# Mutating a minibinder against an anticodon-binding domain

The target is an aminoacyl-tRNA synthetase class I anticodon-binding domain-containing protein from Actinomycetota: MVLLGEAPEMLAFLFTAGDAVVIEEDARATLKEGAADVLDAAIGALEPLEDFSAEPIQAALREAIVDGLGVKPRLAFGPLRVAVSGRRISPPLFESMEILGRESSLGRLRALRASL

The starting design is a 92-residue helical minibinder: SEEEILKKILESLFEKLLEKVKDNPKLVKKVKKLRKKAKKVAKKKRKKGKGEEAYSILILLVILILMVADEDPKKVPTAIRFAEKVMDFMLQ

The predicted pose of the binder on its target:
Amino acid sequence: MVLLGEAPEMLAFLFTAGDAVVIEEDARATLKEGAADVLDAAIGALEPLEDFSAEPIQAALREAIVDGLGVKPRLAFGPLRVAVSGRRISPPLFESMEILGRESSLGRLRALRASL
Amino acid sequence: SEEEILKKILESLFEKLLEKVKDNPKLVKKVKKLRKKAKKVAKKKRKKGKGEEAYSILILLVILILMVADEDPKKVPTAIRFAEKVMDFMLQ
Repeated sequence: MVLLGEAPEMLAFLFTAGDAVVIEEDARATLKEGAADVLDAAIGALEPLEDFSAEPIQAALREAIVDGLGVKPRLAFGPLRVAVSGRRISPPLFESMEILGRESSLGRLRALRASL
Repeated sequence: SEEEILKKILESLFEKLLEKVKDNPKLVKKVKKLRKKAKKVAKKKRKKGKGEEAYSILILLVILILMVADEDPKKVPTAIRFAEKVMDFMLQ
């Protein structure tokens, strides 16, 4: 089966139920000051989003976090990756959210936010 | 060998995926492009002694696309893009 390196981790969370995601301590440790604000902005942007597909998701998140909070694009999505995957990895985020669907994606974001 | 078995499994999974999307020429083209990239990934990783690991990951990516196709076909293009990005990472 898939065993080693970052690439297997980029797949596993897609097969995990949203309420079963555990945030690993090394992933949690990557969260910087402002992670709660980023998660709040993301939840606020995605809740009303009608078209829950990768490109609209990306556009909504960029507007809310990059434009709205002034976070640089390279740094904007770290907390979201932690919430969605529970791991210290850099998955294709917006594609992951579409594949997971609205409820799983929001549930993961809310779970991490509540733990802060 | 284990690697050759995994290679044959991957080839069979791509054949299944092509059959599943056969009525959508745009998706057929995307799947064929993905298959070509997968061969490039496998070749690179075999040279580094990581062929078995590479085929295992590639198999899971195609299985993901097949599962998406069964559950919600409109997400298939996004699942293919996901797989392309993972393969790009593997090629770094």

The site has a largely nonpolar stretch, including the target's A7, P8, L11, L14 and F15, which faces helix 3 of the binder. Beside it, the target's loop residue P92 and helical residues E95, E98 and I99 face binder helix 4, offering both hydrocarbon surface and negative charge.

All structures and binding outcomes here are computed, not measured. Each candidate is made from the best design so far and compared with it.

## I57->V and F82->L

Q: What happens when the binder takes I57->V in helix 3 and F82->L in helix 4?

A: Predicted binding is stronger, and this becomes the best design so far, with both mutations carried forward. The binder's I57 lies against target A7 and P8, while the shorter V57 keeps only A7. Binder F82 reaches target L11, L14, P92, E95 and I99. Leucine in its place gives up L11 and L14, keeps the others and adds S96.

A branched aliphatic side chain may settle into the surface between target P92 and I99 more comfortably than a rigid ring. The mutations arrive together, however, so neither can take the credit alone.

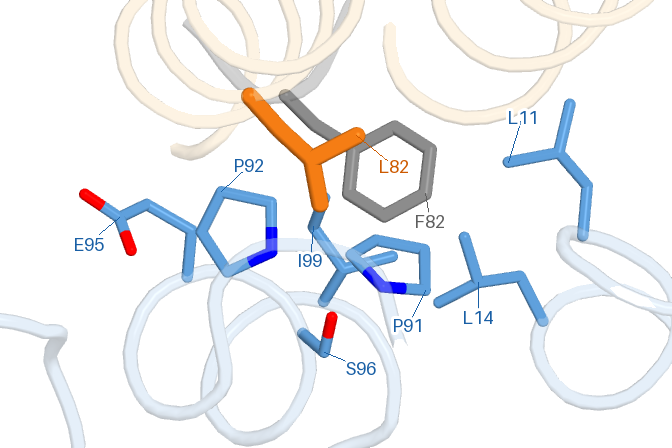
Binder F82->L is shown with target L11, L14, P92, E95, S96 and I99, with the old side chain gray, the new one orange and target residues blue. These views use one predicted model apiece and draw its polar contacts as dashes; the description keeps to bonds found in a majority of the models.

## E53->S

Q: How does E53->S, in binder helix 3, affect the design?

A: It is predicted to be neutral and is not kept. In the best design so far, the glutamate only grazes target E6 and A7, and serine makes similarly faint contact with A7 and P8. Removing a negative charge near target E6 might seem useful, but at this exposed edge water probably screens much of any repulsion.

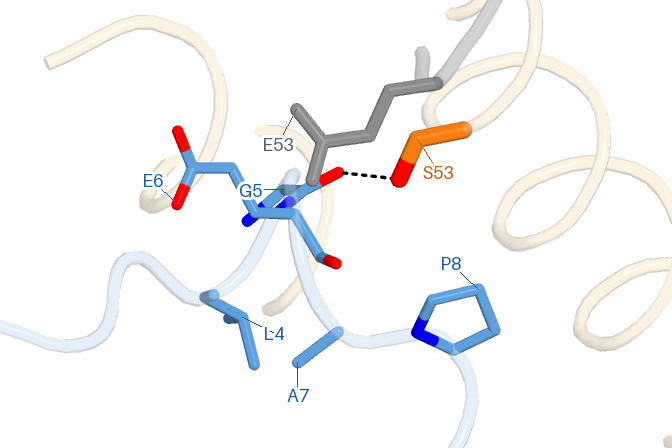
Binder E53->S is shown near target L4, E6, A7 and P8.

## E2->W and E52->Y

Q: What comes of two aromatic mutations, E2->W in binder helix 1 and E52->Y in helix 3?

A: Predicted binding is about the same, so neither is retained. Neither position has a lasting contact with the target, before or after. Aromatic rings can bury a lot of surface, but they need a partner to lie against, and these appear to find none.

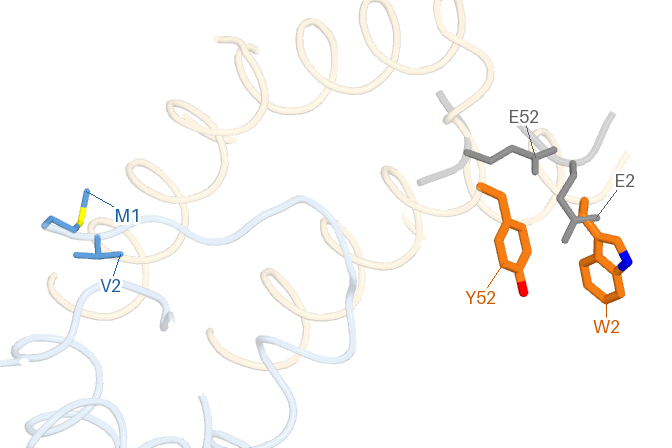
Binder E2->W and E52->Y are shown with target M1 and V2.

## E52->Y and S56->P

Q: What if E52->Y is paired with S56->P, both in binder helix 3?

A: The modelled interface is no better or worse, and the pair is set aside. Binder position 52 again stays out of steady contact. S56 has no regular partner either, while proline there just brushes target P8. Proline lacks a backbone NH and often disrupts helices, so its tolerance may reflect a position near the start of this one.

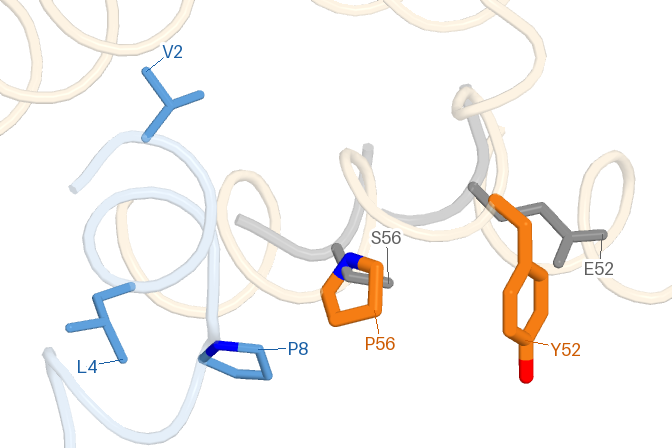
Binder S56->P and E52->Y are shown with target V2, L4 and P8.

## S56->M

Q: How does the binder fare with S56->M alone?

A: This mutation is predicted to be neutral and is dropped. Methionine's long, flexible side chain rests against target P8, which serine does not steadily reach in the best design so far. The chemistry matches, nonpolar against nonpolar, but the small area buried may only offset the cost of holding a flexible chain still. A new contact need not mean a better design.

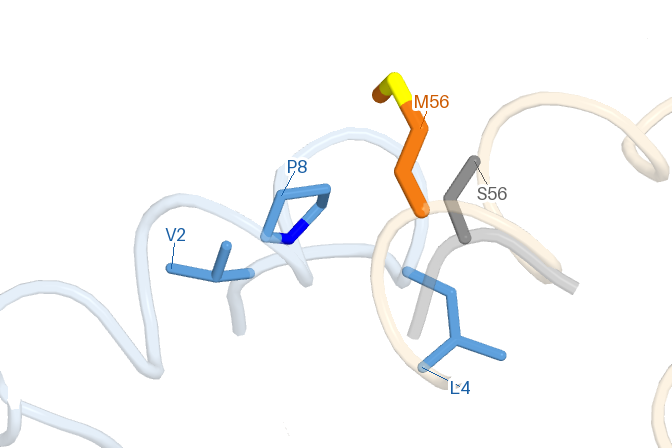
Binder S56->M is shown beside target V2, L4 and P8.

## S56->E and K85->H

Q: What follows from S56->E in binder helix 3 together with K85->H in helix 4?

A: Predicted binding hardly moves, and the best design so far stands. Binder E56 lightly touches target P8, and binder E53 now packs against that proline too. Binder K85 lies against target P92 and E95 and forms a salt bridge with E95. Histidine, shorter and mostly uncharged, keeps only P92.

The salt bridge thus seems dispensable here, perhaps because binder R81 is also placed to pair with target E95. A loss at one position could still be masked by a gain at the other.

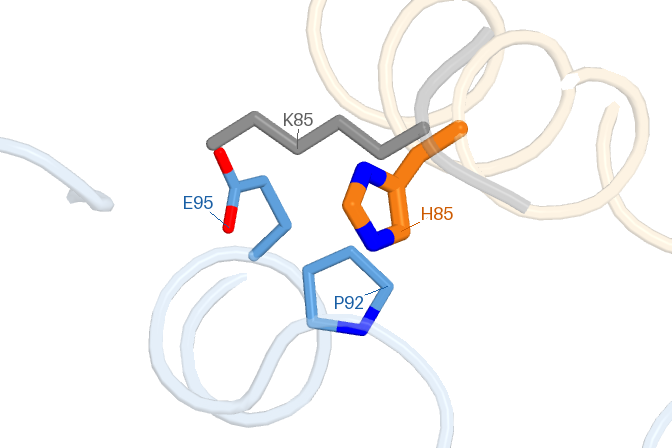
Binder K85->H is shown with target P92 and E95.

## L66->I

Q: What does L66->I do in binder helix 3?

A: It is expected neither to help nor to hurt, and leucine stays. Neither side chain makes steady contact with the target. The swap preserves size and nonpolar character, moving only the branch point, so the interface probably has little to respond to.

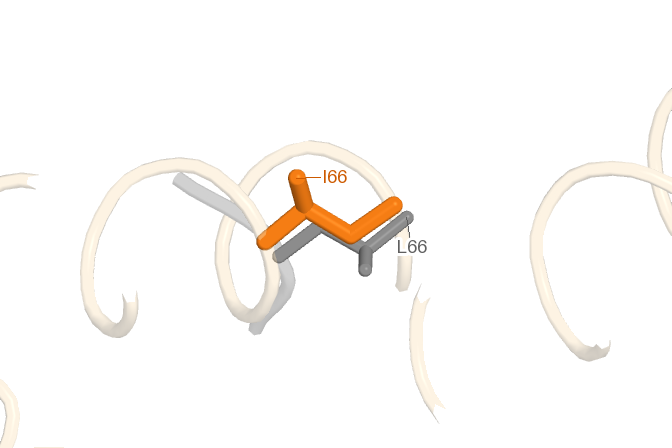
Binder L66->I is shown, with no target residue close enough to be drawn.

## M67->L

Q: And M67->L, one position further along the binder?

A: The candidate is predicted to bind about as tightly and is not adopted. Methionine and leucine both sit against target F15. Each offers nonpolar surface to the aromatic ring, and the change from a straight chain to a branched one seems to matter little.

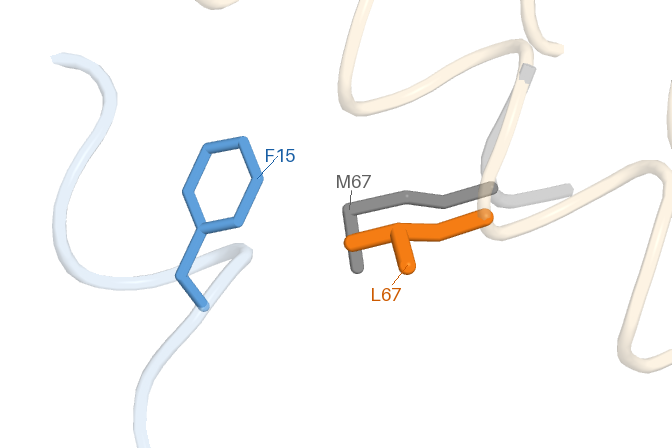
Binder M67->L is shown next to target F15.

## A79->M

Q: What is the effect of A79->M in binder helix 4?

A: It is predicted to be strongly deleterious and is rejected. The alanine makes only glancing contact with target I99. With methionine, the binder cannot be placed reliably on the target, so there are no new contacts to interpret.

One plausible reading is that there is little room here, and a longer side chain crowds the target or the binder's own helices. A residue with little contact may still matter because it is small.

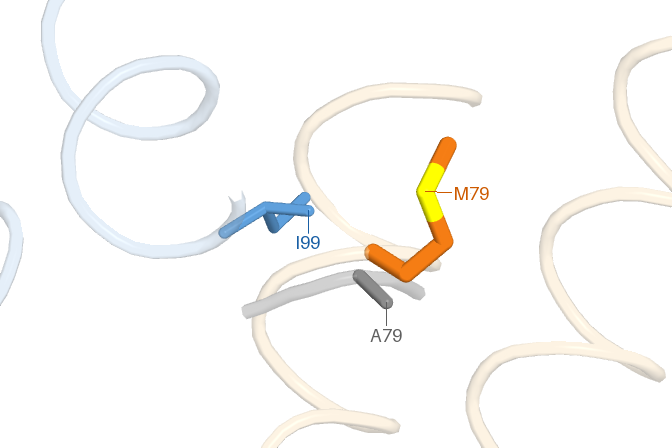
Binder A79->M is shown with target I99.

## E2->P

Q: How does the design respond to E2->P in binder helix 1?

A: Predicted binding is essentially unchanged, and the mutation is left behind. Neither glutamate nor proline engages the target consistently. So close to the start of the chain, proline's backbone restrictions probably cost little.

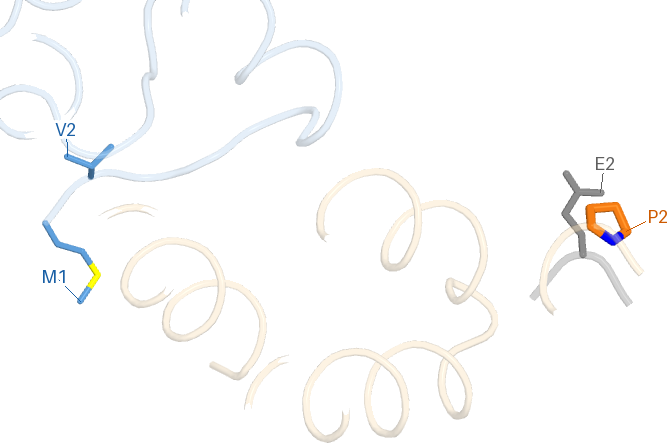
Binder E2->P is shown with target M1 and V2.

## I63->T

Q: What happens with I63->T in binder helix 3?

A: The predicted effect is neutral, so isoleucine remains. Both residues only skim target F15. Threonine keeps the branched shape but is smaller and carries a hydroxyl group, a change that so light a contact apparently tolerates.

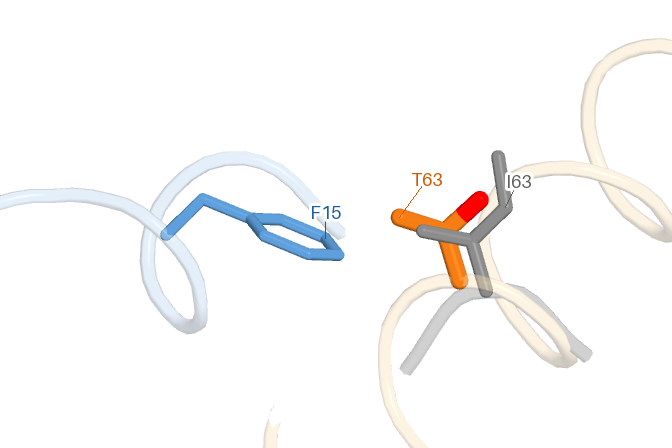
Binder I63->T is shown beside target F15.

## L82->A and K85->V

Q: How do L82->A and K85->V, both in binder helix 4, affect the design?

A: The modelled interface deteriorates sharply, and both are discarded. Beforehand, binder L82 nestles among target P92, E95, S96 and I99, while binder K85 adds packing and its salt bridge to E95. Afterwards, no trustworthy arrangement of the complex emerges.

Alanine removes most of the leucine's bulk, and valine removes the lysine's reach and charge. The earlier tolerance of K85->H points suspicion toward position 82, but valine is a different replacement, and this pair cannot separate the effects.

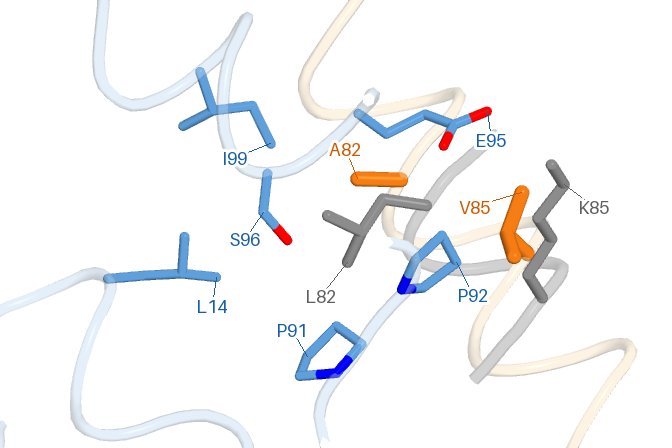
Binder L82->A and K85->V are shown with target P92, E95, S96 and I99.

## L82->V

Q: What does L82->V do to the binder by itself?

A: The candidate is predicted to bind more weakly, so leucine is retained. Valine still meets target E95 but loses P92, S96 and I99. Because this mutation stands alone, it shows that position 82 matters. Nonpolar character is evidently not enough: valine is shorter and branches next to the backbone, so it probably cannot reach across this patch.

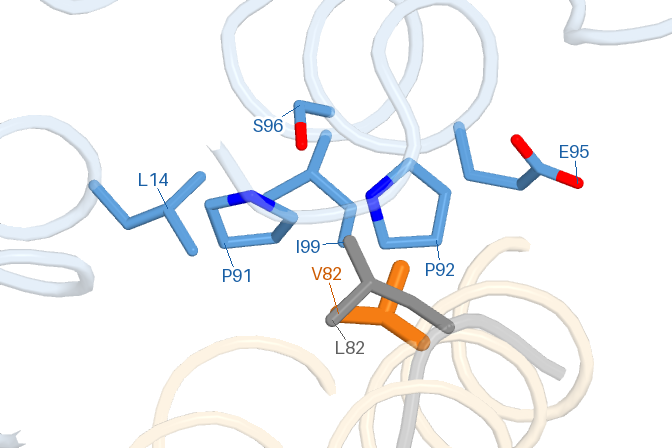
Binder L82->V is shown with target P92, E95, S96 and I99.

## K75->L

Q: What results from K75->L in binder helix 4?

A: It is expected to hurt and is not carried forward. The lysine packs against target E98 and hydrogen-bonds to its backbone. Leucine keeps the packing but has no side-chain donor for that bond. Binder T78 gains contact with target I99, without making up the difference. The likely loss is the lysine's amino group, whose positive charge also suits this acidic part of the target.

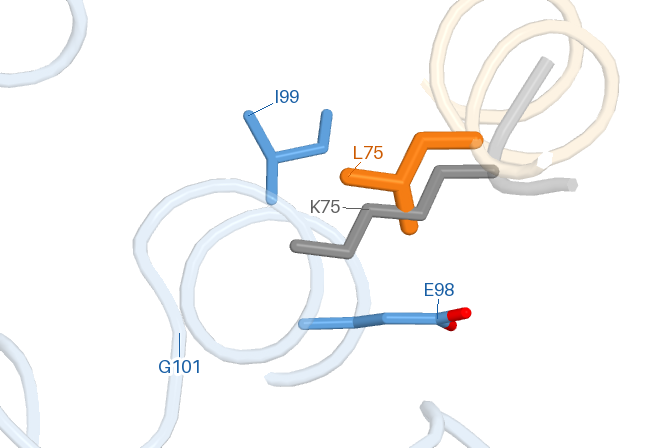
Binder K75->L is shown with target E98, I99 and G101.

## K75->I and L82->S

Q: What about combining K75->I and L82->S in binder helix 4?

A: Predicted binding is much weaker, and neither mutation is kept. The complex has no dependable modelled structure, so only the old contacts can guide us. Isoleucine cannot supply the binder lysine's hydrogen bond to target E98, and small, polar serine is unlikely to cover target P92 and I99 as leucine does. Both ideas fit the single mutations at these positions, though each one's share is unknown.

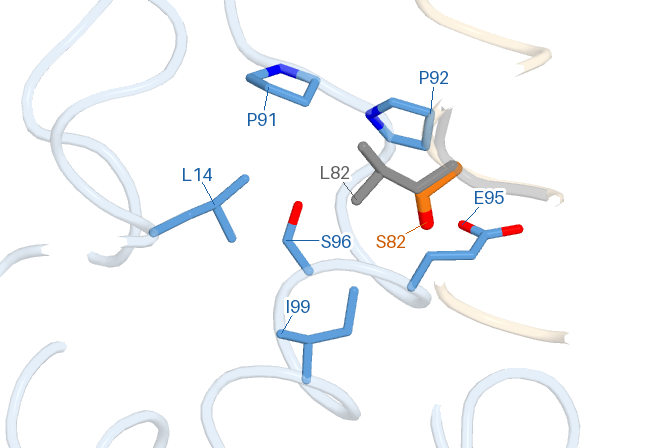
Binder L82->S is laid onto the earlier design's pose, with target P92, E95, S96 and I99.

## M67->K

Q: How does M67->K, in binder helix 3, affect the design?

A: It is predicted to be beneficial, and this becomes the best design so far. Lysine lies against target F15, as methionine does, and binder I63 now packs against that ring as well.

Lysine's hydrocarbon stem can cover an aromatic ring while its charged tip stays in water or interacts with the ring face. Since leucine here is predicted to be neutral, the gain may come from that charge or from the closer fit of binder I63. The contacts do not settle which.

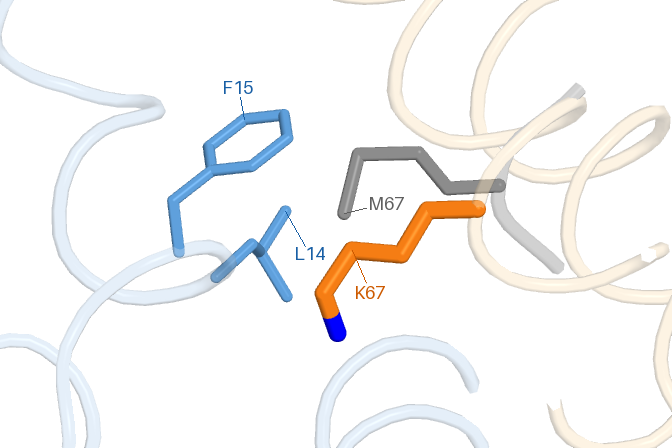
Binder M67->K is shown with target L14 and F15.

## The resulting design

The best design overall carries I57->V, F82->L and M67->K: SEEEILKKILESLFEKLLEKVKDNPKLVKKVKKLRKKAKKVAKKKRKKGKGEEAYSVLILLVILILKVADEDPKKVPTAIRLAEKVMDFMLQ

It is predicted to bind much more tightly than the starting design, and its interface is modelled with confidence.

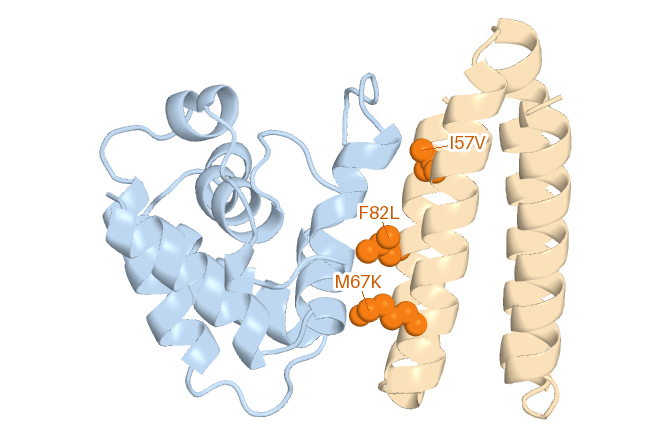
The whole final complex is shown with the target pale blue, the binder pale orange and the side chains that differ from the start as orange spheres.

## What this target wants from a binder

Along binder helix 3, the predictions favor a nonpolar face, with V57, L60, L61, I63 and L64 covering target A7, P8, L11, L14 and F15, and lysine at 67 beside F15. On helix 4, they favor leucine at 82 against target P92, E95, S96 and I99, a small residue at 79, and lysine at 75 to hydrogen-bond with the backbone of target E98.

Binder T78 also hydrogen-bonds to target E98, while binder R81 and K85 form salt bridges with target E95, although K85 appears replaceable in at least one pairing. Binder V86 and F89 meet the target's N-terminal loop. Binder positions 60, 61, 64, 78, 81, 86 and 89 are never mutated, so their roles rest on modelled contacts alone.

The predictions argue against shrinking binder L82, putting a long side chain at 79 or trading K75 for a nonpolar residue. The substitutions tried at binder positions 2, 52, 53, 56, 63 and 66 offer no predicted gain.